Reshaping a minibinder against a Sel1 repeat protein

The starting design is a helical minibinder of 66 residues, modelled against a Sel1 repeat family protein from Eubacteriales.

Target sequence: MAIRLFGKHRNKTEKKAEMKYNEGMTFIANGYWDEAFAPICEAAELGHRGATGQLAMMYFFGKGCECNKNEGMRLLKLSAERGNPYSCYAFAALFDNGAAGITAEEAEAMCRIAAEAGVEEAEERLKRGFGNQRQIEKD

Starting design: MTEEEFFRLAKEKIEKYVETEEERKFFLEIAEDAAKLFKTPQDLKIAFDLAVYLLKQFRAWKESQQ

Backbone model:
């Protein structure tokens, strides 16, 4: 009984991370990106895997913070390494769009993780293979 | 970047991925801001792919709140 009521040993950080993630996503749902940044950042620092991917995208788009593509890439890679399936697909899509620092092996591995989690775009992408970085439209 | 290319790519992603009017507003707000920050055709395609990712993450979060 007491362990259930006070299961805080394992859940304290996770509960705080989830609370901050929900606070940030609620701001985002209402269009308050500037207000969302601090709680999303805190959730990511506490290890929330969804928040890490969300923060990466906020840096990519400059939503709630100044745009920083390098920080966005770093956080996206971290989120994908933590198993966020949407981050895994986004990481593979960046390879296809010529982003530096991503190998074909990494992109394929991440795409397989996303496909196994049910991301349909990743399933389709795997059929084409990852030989070279795909160019998005030539000049 | 041309407005024609932006609208073509936006329409394609909306038709394929967007399910509600709320999602449409969310996607377009992100995509429009991202397109202002990304100035090459390559970056524009990346911006739309990432906006779809954000849309799917938003949808997953909303479903988890029910």
């Amino acid at each position: 009984m007491a362990i259930r009521l006070f299961g805080k040993h394992r859940n304290k950080t996770e509960k705080k991370a989830e609370m901050k993630y929900n606070e940030g996503m609620t701001f985002i749902a209402n269009g308050y990106w500037d207000e969302a940044f601090a709680p999303i950042c805190e959730a990511a620092e506490l290890g929330h895997r969804g928040a890490t991917g969300q923060l990466a995208m906020m840096y990519f788009f400059g939503k709630g913070c100044e745009c920083n593509k390098n920080e966005g890439m770093r956080l996206l890679k971290l989120s994908a390494e933590r198993g966020n399936p949407y981050s895994c697909y986004a990481f593979a899509a960046l390879f296809d769009n010529g982003a530096a620092g991503i190998t074909a092996e990494e992109a394929e591995a991440m795409c397989r993780i996303a496909a196994e989690a049910g991301v349909e775009e990743a399933e389709e992408r795997l059929k084409r293979g990852f030989g070279n970085q795909r160019q998005i439209e030539k000049d | 970047m041309t407005e024609e290319e932006f609208f073509r790519l936006a329409k394609e992603k909306i038709e394929k991925y967007v399910e509600t009017e709320e999602e449409r507003k969310f996607f377009l707000e992100i995509a429009e801001d991202a397109a202002k920050l990304f100035k090459t055709p390559q970056d524009l395609k990346i911006a739309f792919d990432l906006a779809v990712y954000l849309l799917k993450q938003f949808r997953a979060w909303k479903e988890s709140q029910q």

The binder's second and third helices lie across a largely helical face of the target. Binder Ile30, Ala34, Leu37, Phe38, Leu50 and Leu54 gather around the target's Phe61, while binder Trp61 rests against the target's Tyr21, Met25, Thr26 and Ala29. Salt bridges reach the target's Lys63 and Glu121. All structures and binding effects here come from computation, with no laboratory measurement. Each round modifies the parent sequence, the best design so far, and is compared with it.

Round 1 changes leucine 37 to tyrosine and tyrosine 53 to serine. Leu37 touches the target's Phe61 and Cys67, and Tyr53 the target's Tyr86 and Ala90. The pair is expected to enhance affinity, and both swaps enter the parent sequence. Tyr37 keeps the old packing and adds a backbone hydrogen bond with target Lys69, while Ser53 hydrogen bonds to the backbone of target Tyr86. Either new bond could explain the gain.

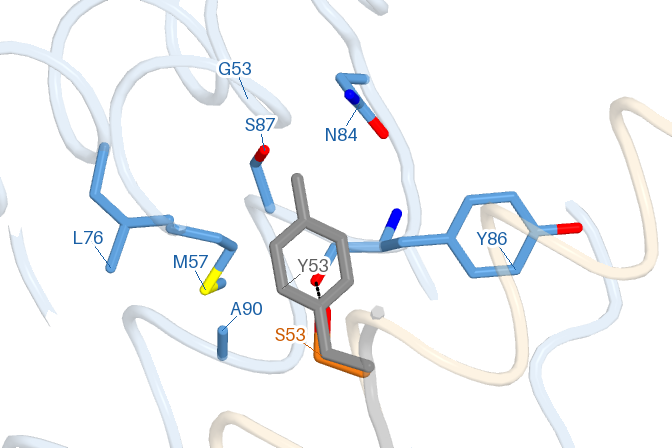
Tyrosine 53 to serine near target Met57, Tyr86 and Ala90, with the old side chain gray, the new one orange and target residues blue. The close-ups each come from a single predicted structure, whose polar contacts are dashed; the discussion ignores those that don't recur across predictions.

Round 2 takes tyrosine 37 to leucine and serine 53 to phenylalanine, replacing the residues that bond to target Lys69 and Tyr86. Affinity is expected to fall, so the parent stays. Leu37 and Phe53 both pack against the target, but those hydrogen bonds vanish, and greasy contact apparently fails to compensate.

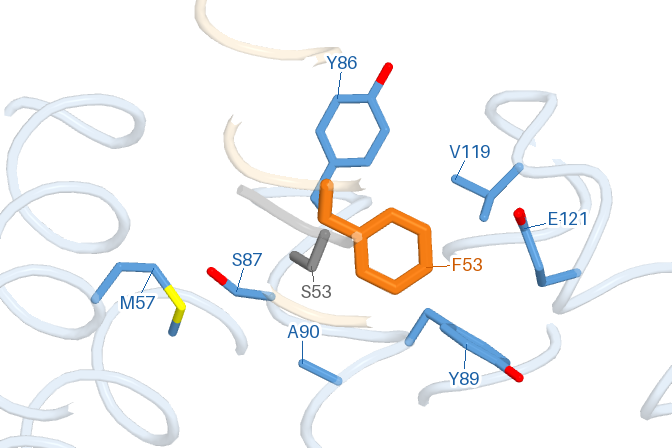
Serine 53 to phenylalanine, with target Met57, Tyr86 and Ala90.

Round 3 swaps glutamine 42 to lysine. Gln42 hydrogen bonds to the backbone of target Asn97. Predicted affinity is essentially unchanged, and the swap is not kept. Lys42 finds no stable partner, which suggests the original bond contributes little.

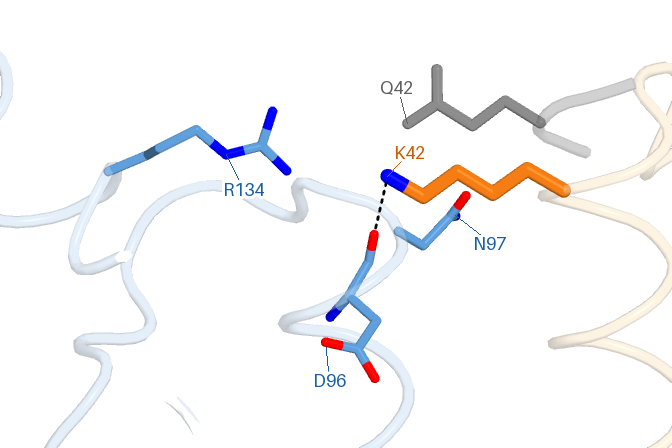
Glutamine 42 to lysine, with target Asp96, Asn97 and Arg134.

Round 4 combines glutamine 42 to methionine with leucine 54 to tyrosine. Gln42 bonds to target Asn97, and Leu54 sits against target Met57 and Phe61. This is expected to reduce affinity and is dropped. Met42 leans on Asn97, while Tyr54 bonds to the backbone of target Gly53 but leaves Phe61. Since position 42 tolerated lysine, the bulkier ring at 54 is the likelier cause.

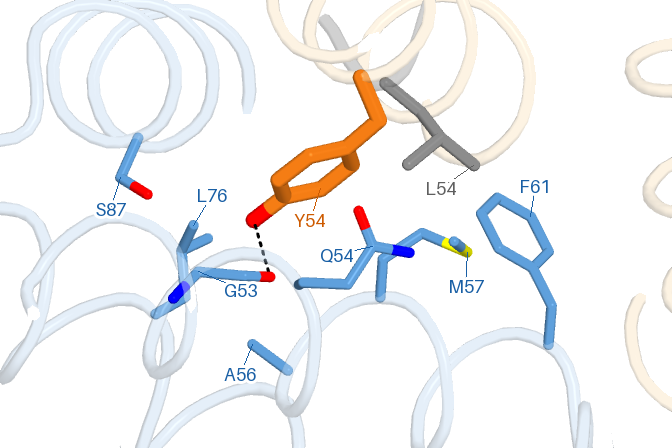
Leucine 54 to tyrosine, with target Gly53, Met57 and Phe61.

Round 5 changes serine 53 to tyrosine and glutamine 57 to asparagine. Ser53 bonds to target Tyr86, while Gln57 touches that residue and hydrogen bonds to target Tyr21, Asn84 and the Gly50 backbone. The pair is expected to reduce affinity, leaving the parent in place. Tyr53 bonds to target Ser87, and the shorter Asn57 to target Tyr21 and Gln54. Bonds to target Asn97 disappear too, so the helix may sit differently.

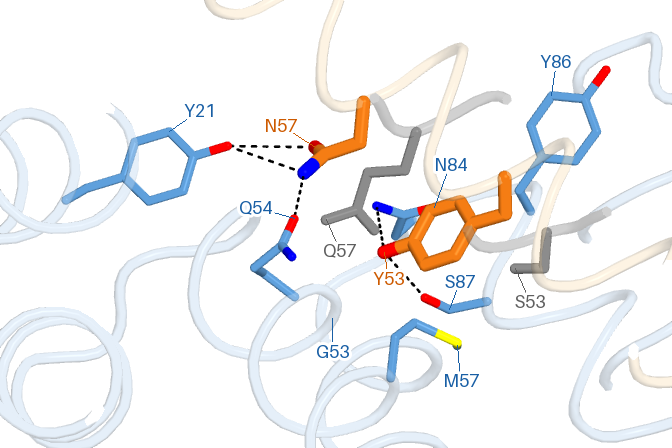
Serine 53 to tyrosine and glutamine 57 to asparagine, with target Tyr21, Gln54, Tyr86 and Ser87.

Round 6 tries phenylalanine 26 to valine and alanine 60 to leucine. Phe26 rests on target Ile28 and Trp33, and Ala60 on target Tyr86. A large reduction in affinity is expected, and neither swap is kept. Val26 has no lasting contact, Leu60 still meets Tyr86, and binder Gln57 loses its bond to target Gly50. Lost packing at 26 or crowding at 60 could be responsible.

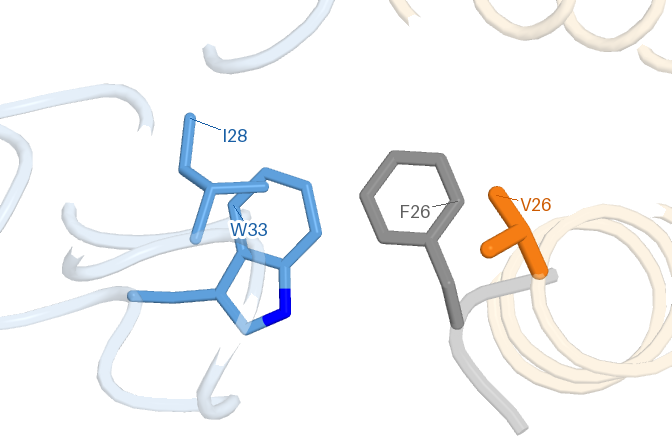
Phenylalanine 26 to valine, with target Ile28 and Trp33.

Round 7 pairs leucine 50 to alanine with phenylalanine 58 to arginine. Leu50 nestles among target Met57, Phe60, Phe61 and Leu94, and Phe58 covers target Ala29. The pair is expected to reduce affinity sharply and is discarded. Ala50 reaches only Met57 and Phe61, and Arg58 merely grazes the target. Both swaps remove hydrophobic contact, probably at a cost.

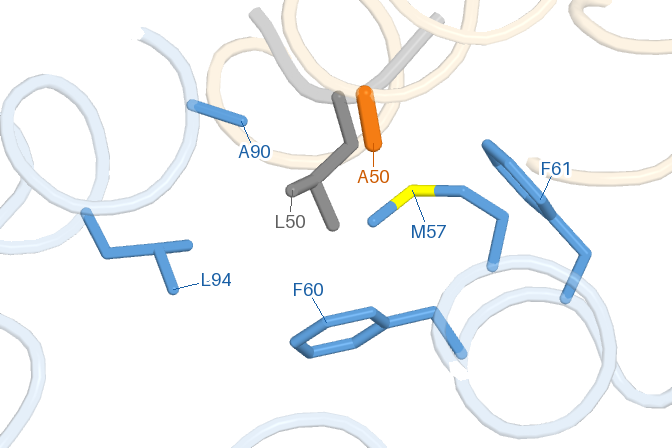
Leucine 50 to alanine, with target Met57, Phe60, Phe61 and Leu94.

Round 8 makes leucine 50 to alanine alone, in that same hydrophobic cluster. This is expected to reduce affinity greatly, so Leu50 stays. Ala50 touches only target Phe61. A methyl group probably leaves empty the space that leucine fills, and this swap is enough for a large predicted loss without Arg58.

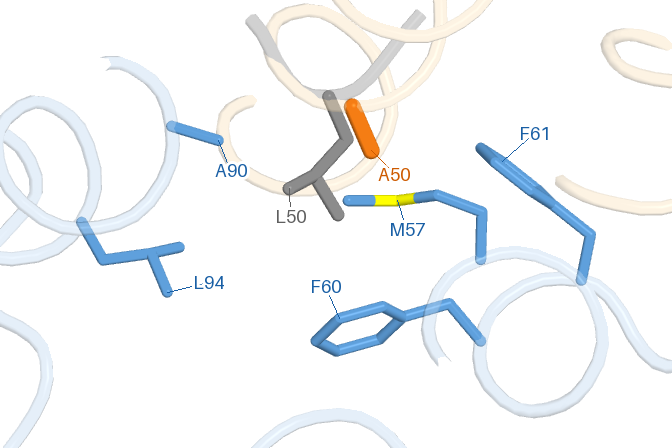
Leucine 50 to alanine as a single swap, with target Met57, Phe60, Phe61 and Leu94.

Round 9 changes glutamate 29 to leucine and glutamine 57 to serine. Glu29 hydrogen bonds to target Trp33, and Gln57 to target Tyr21, Gly50 and Asn84. Affinity is expected to stay about level, and the parent is retained. Leu29 only brushes the target, while Ser57 touches target Tyr86. The lost bonds seem dispensable here, perhaps because water can satisfy the freed groups.

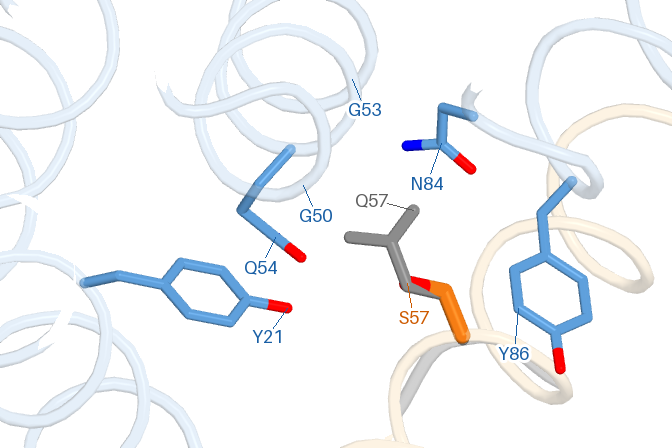
Glutamine 57 to serine, with target Tyr21, Gly50, Asn84 and Tyr86.

Round 10 swaps glutamine 57 to valine and glutamine 65 to asparagine. Gln57 makes the bonds just described, and Gln65 bonds to target Asn22. The expected result is a steep reduction in affinity, and both are dropped. Val57 keeps only its contact with target Tyr86, and Asn65 scarcely reaches Asn22. Because serine was tolerated at 57, valine's branched, nonpolar shape or the shortening at 65 may matter more than Gln57's missing bonds.

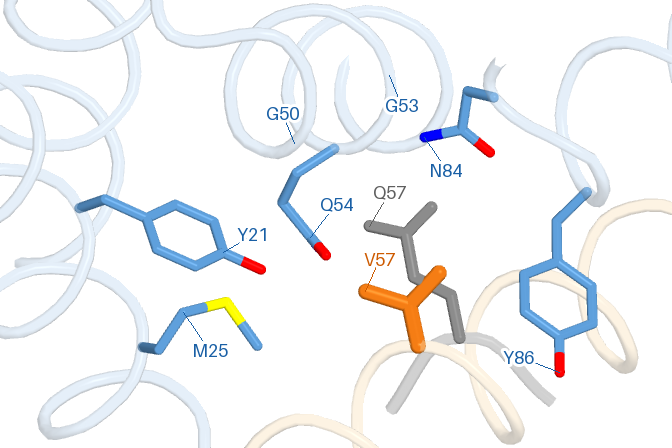
Glutamine 57 to valine, with target Tyr21, Gly50, Asn84 and Tyr86.

Round 11 takes tyrosine 37 to phenylalanine and glutamine 57 to tyrosine. Tyr37 meets target Phe61, Cys67 and Lys69, and Gln57 lies between target Tyr21 and Tyr86. The pair is expected to reduce affinity severely and is set aside. The binder can no longer be placed reliably, so there are no contacts to interpret. A ring may be too large at 57, but that is conjecture.

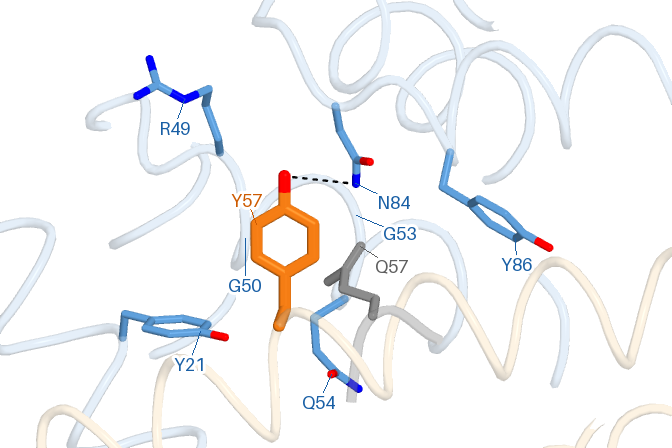
Glutamine 57 to tyrosine, with target Tyr21, Gly50, Asn84 and Tyr86.

Round 12 swaps phenylalanine 58 to leucine, where the ring covers target Ala29. Little change in affinity is expected, and the parent keeps Phe58. Leu58 covers the same alanine, suggesting that this spot needs no aromatic ring.

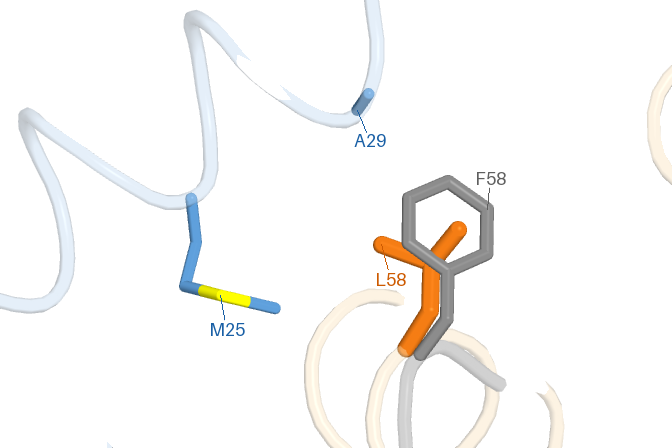
Phenylalanine 58 to leucine, with target Met25 and Ala29.

Round 13 changes phenylalanine 38 to leucine. Phe38, in a binder loop, touches target Phe60, Phe61 and Lys69. The swap is expected to reduce affinity and is not adopted. Leu38 retains only Lys69, so the ring's reach to the target's aromatic side chains probably matters.

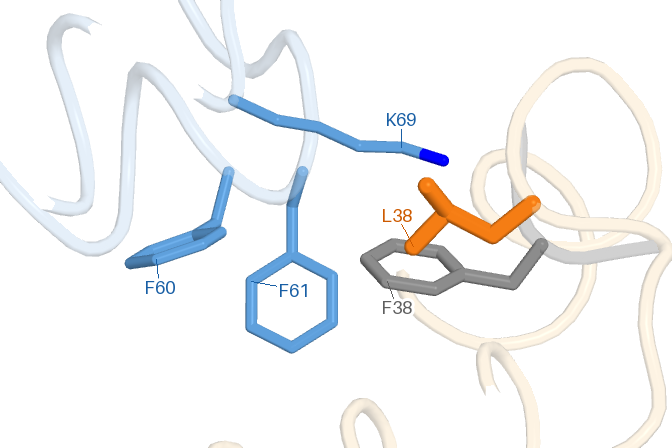
Phenylalanine 38 to leucine, with target Phe60, Phe61 and Lys69.

Round 14 combines lysine 45 to serine with alanine 60 to methionine. Lys45 skims target Asn97, and Ala60 touches target Tyr86. Predicted affinity falls, and the parent stands. The new residues keep those contacts, but binder Lys56 stops packing against target Glu121 and binder Gln57 loses its bond to target Tyr21. As with leucine, a larger residue at 60 may disturb its neighbors.

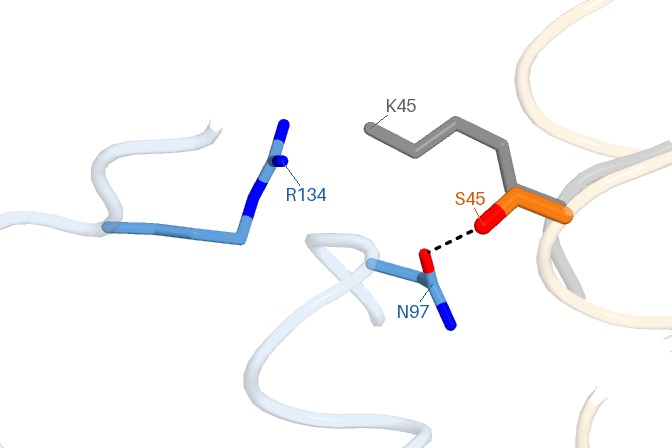
Lysine 45 to serine, with target Asn97 and Arg134.

Round 15 tries phenylalanine 26 to tyrosine and alanine 34 to aspartate. Phe26 lies on target Ile28 and Trp33, and Ala34 on target Phe61. Together they are expected to reduce affinity, so neither is kept. Both keep their partners, but binder Tyr37 loses its bond with target Lys69. Pressing a charged aspartate against a hydrophobic ring is a plausible cause.

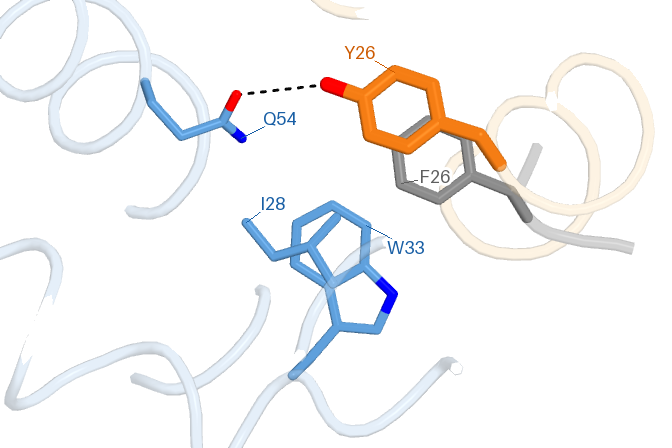
Phenylalanine 26 to tyrosine, with target Ile28, Trp33 and Gln54.

Round 16 changes tyrosine 17 to lysine and aspartate 33 to alanine. Tyr17, on the first helix, hardly reaches target Glu121, while Asp33 forms a salt bridge with target Lys63. The pair is expected to enhance affinity, and both join the parent sequence. Lys17 forms a salt bridge with Glu121, and Ala33 packs against target Phe61 and Lys63. The new charge pairing, the added nonpolar contact or both may outweigh the lost bridge.

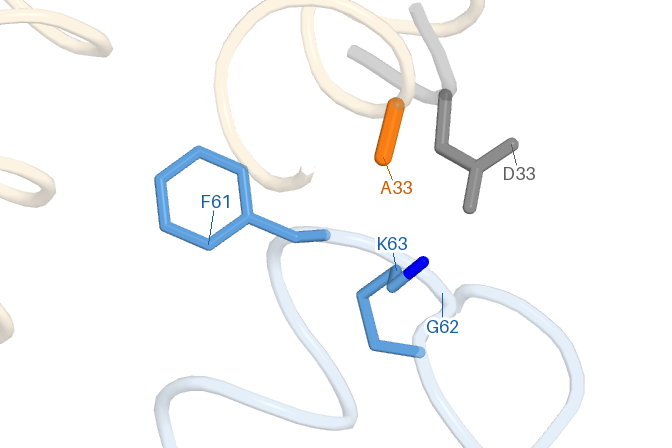
Aspartate 33 to alanine, with target Phe61, Gly62 and Lys63.

Round 17 swaps lysine 45 to leucine and alanine 47 to glutamine. The old residues lightly touch target Asn97 and Phe61, respectively. This is expected to reduce affinity substantially and is dropped. Both replacements remain marginal at the interface, and some contacts are even gained elsewhere, so the contacts do not explain the loss.

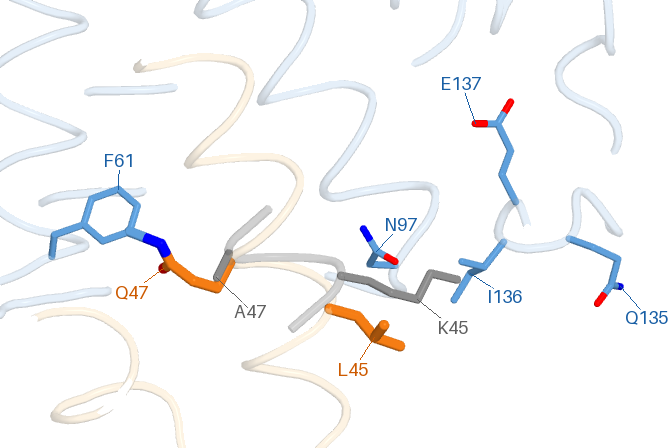
Lysine 45 to leucine and alanine 47 to glutamine, with target Phe61, Asn97 and Ile136.

Round 18 pairs glutamate 29 to tyrosine with alanine 60 to threonine. Glu29 bonds to target Trp33, and Ala60 meets target Tyr86. Affinity is expected to drop markedly, and the parent is unchanged. Tyr29 lies against target Gly31 and Trp33, and Thr60 hydrogen bonds to Tyr86. These contacts offer no clear cause, though enlarging position 60 again accompanies a loss.

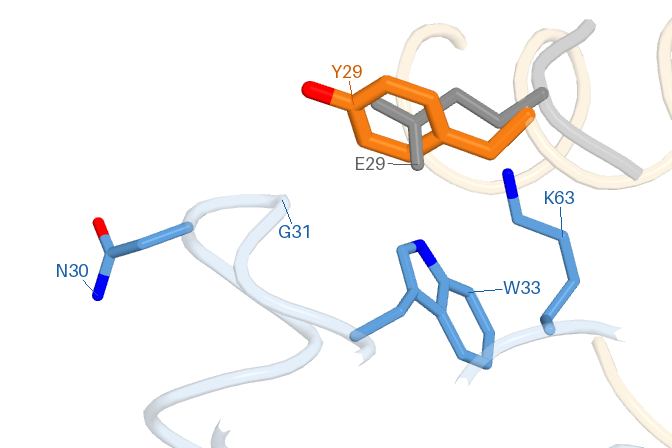
Glutamate 29 to tyrosine, with target Gly31, Trp33 and Lys63.

Round 19 makes phenylalanine 26 to valine alone, replacing the ring on target Ile28 and Trp33. The swap is expected to enhance affinity greatly and is kept. Val26 now packs against target Ala29 and Trp33, perhaps letting the helix settle more comfortably. This points to Leu60 as the problem in round 6, although the parent has also changed since then.

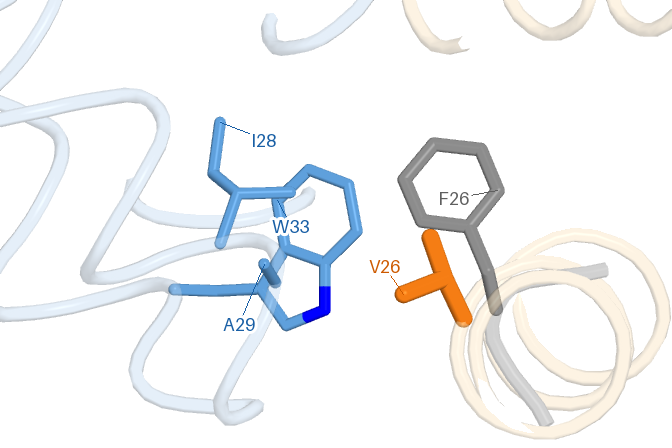
Phenylalanine 26 to valine, with target Ile28, Ala29 and Trp33.

This gives the best design overall, carrying Lys17, Val26, Ala33, Tyr37 and Ser53. Its interface is modelled with confidence, and its predicted affinity is far above that of the start.

Final design: MTEEEFFRLAKEKIEKKVETEEERKVFLEIAEAAAKYFKTPQDLKIAFDLAVSLLKQFRAWKESQQ

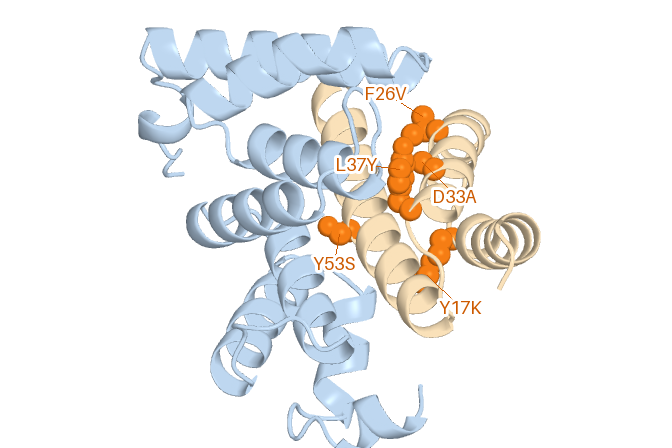
The final complex, with the target pale blue, the binder pale orange and side chains that differ from the start as orange spheres.

The predictions favor a well-filled hydrophobic center around the target's Met57, Phe60 and Phe61. The clearest needs are leucine's bulk at binder position 50 and an aromatic ring at 38, supported by Leu54 and alanines at 33 and 34. Near target Trp33, compact valine at 26 is preferred to phenylalanine, while either leucine or phenylalanine suits 58. Binder Trp61 stays against target Tyr21 and Met25, though its importance is untested.

Around that center, the predictions favor Tyr37 with Ser53, a positive charge at 17 facing target Glu121, glutamine or serine at 57, and alanine at 60. They argue against shrinking 50 or 38. On the weaker evidence of paired swaps, they also discourage enlarging 60, placing rings at 53, 54 or 57, using valine or asparagine at 57, and setting a charge at 34 against target Phe61.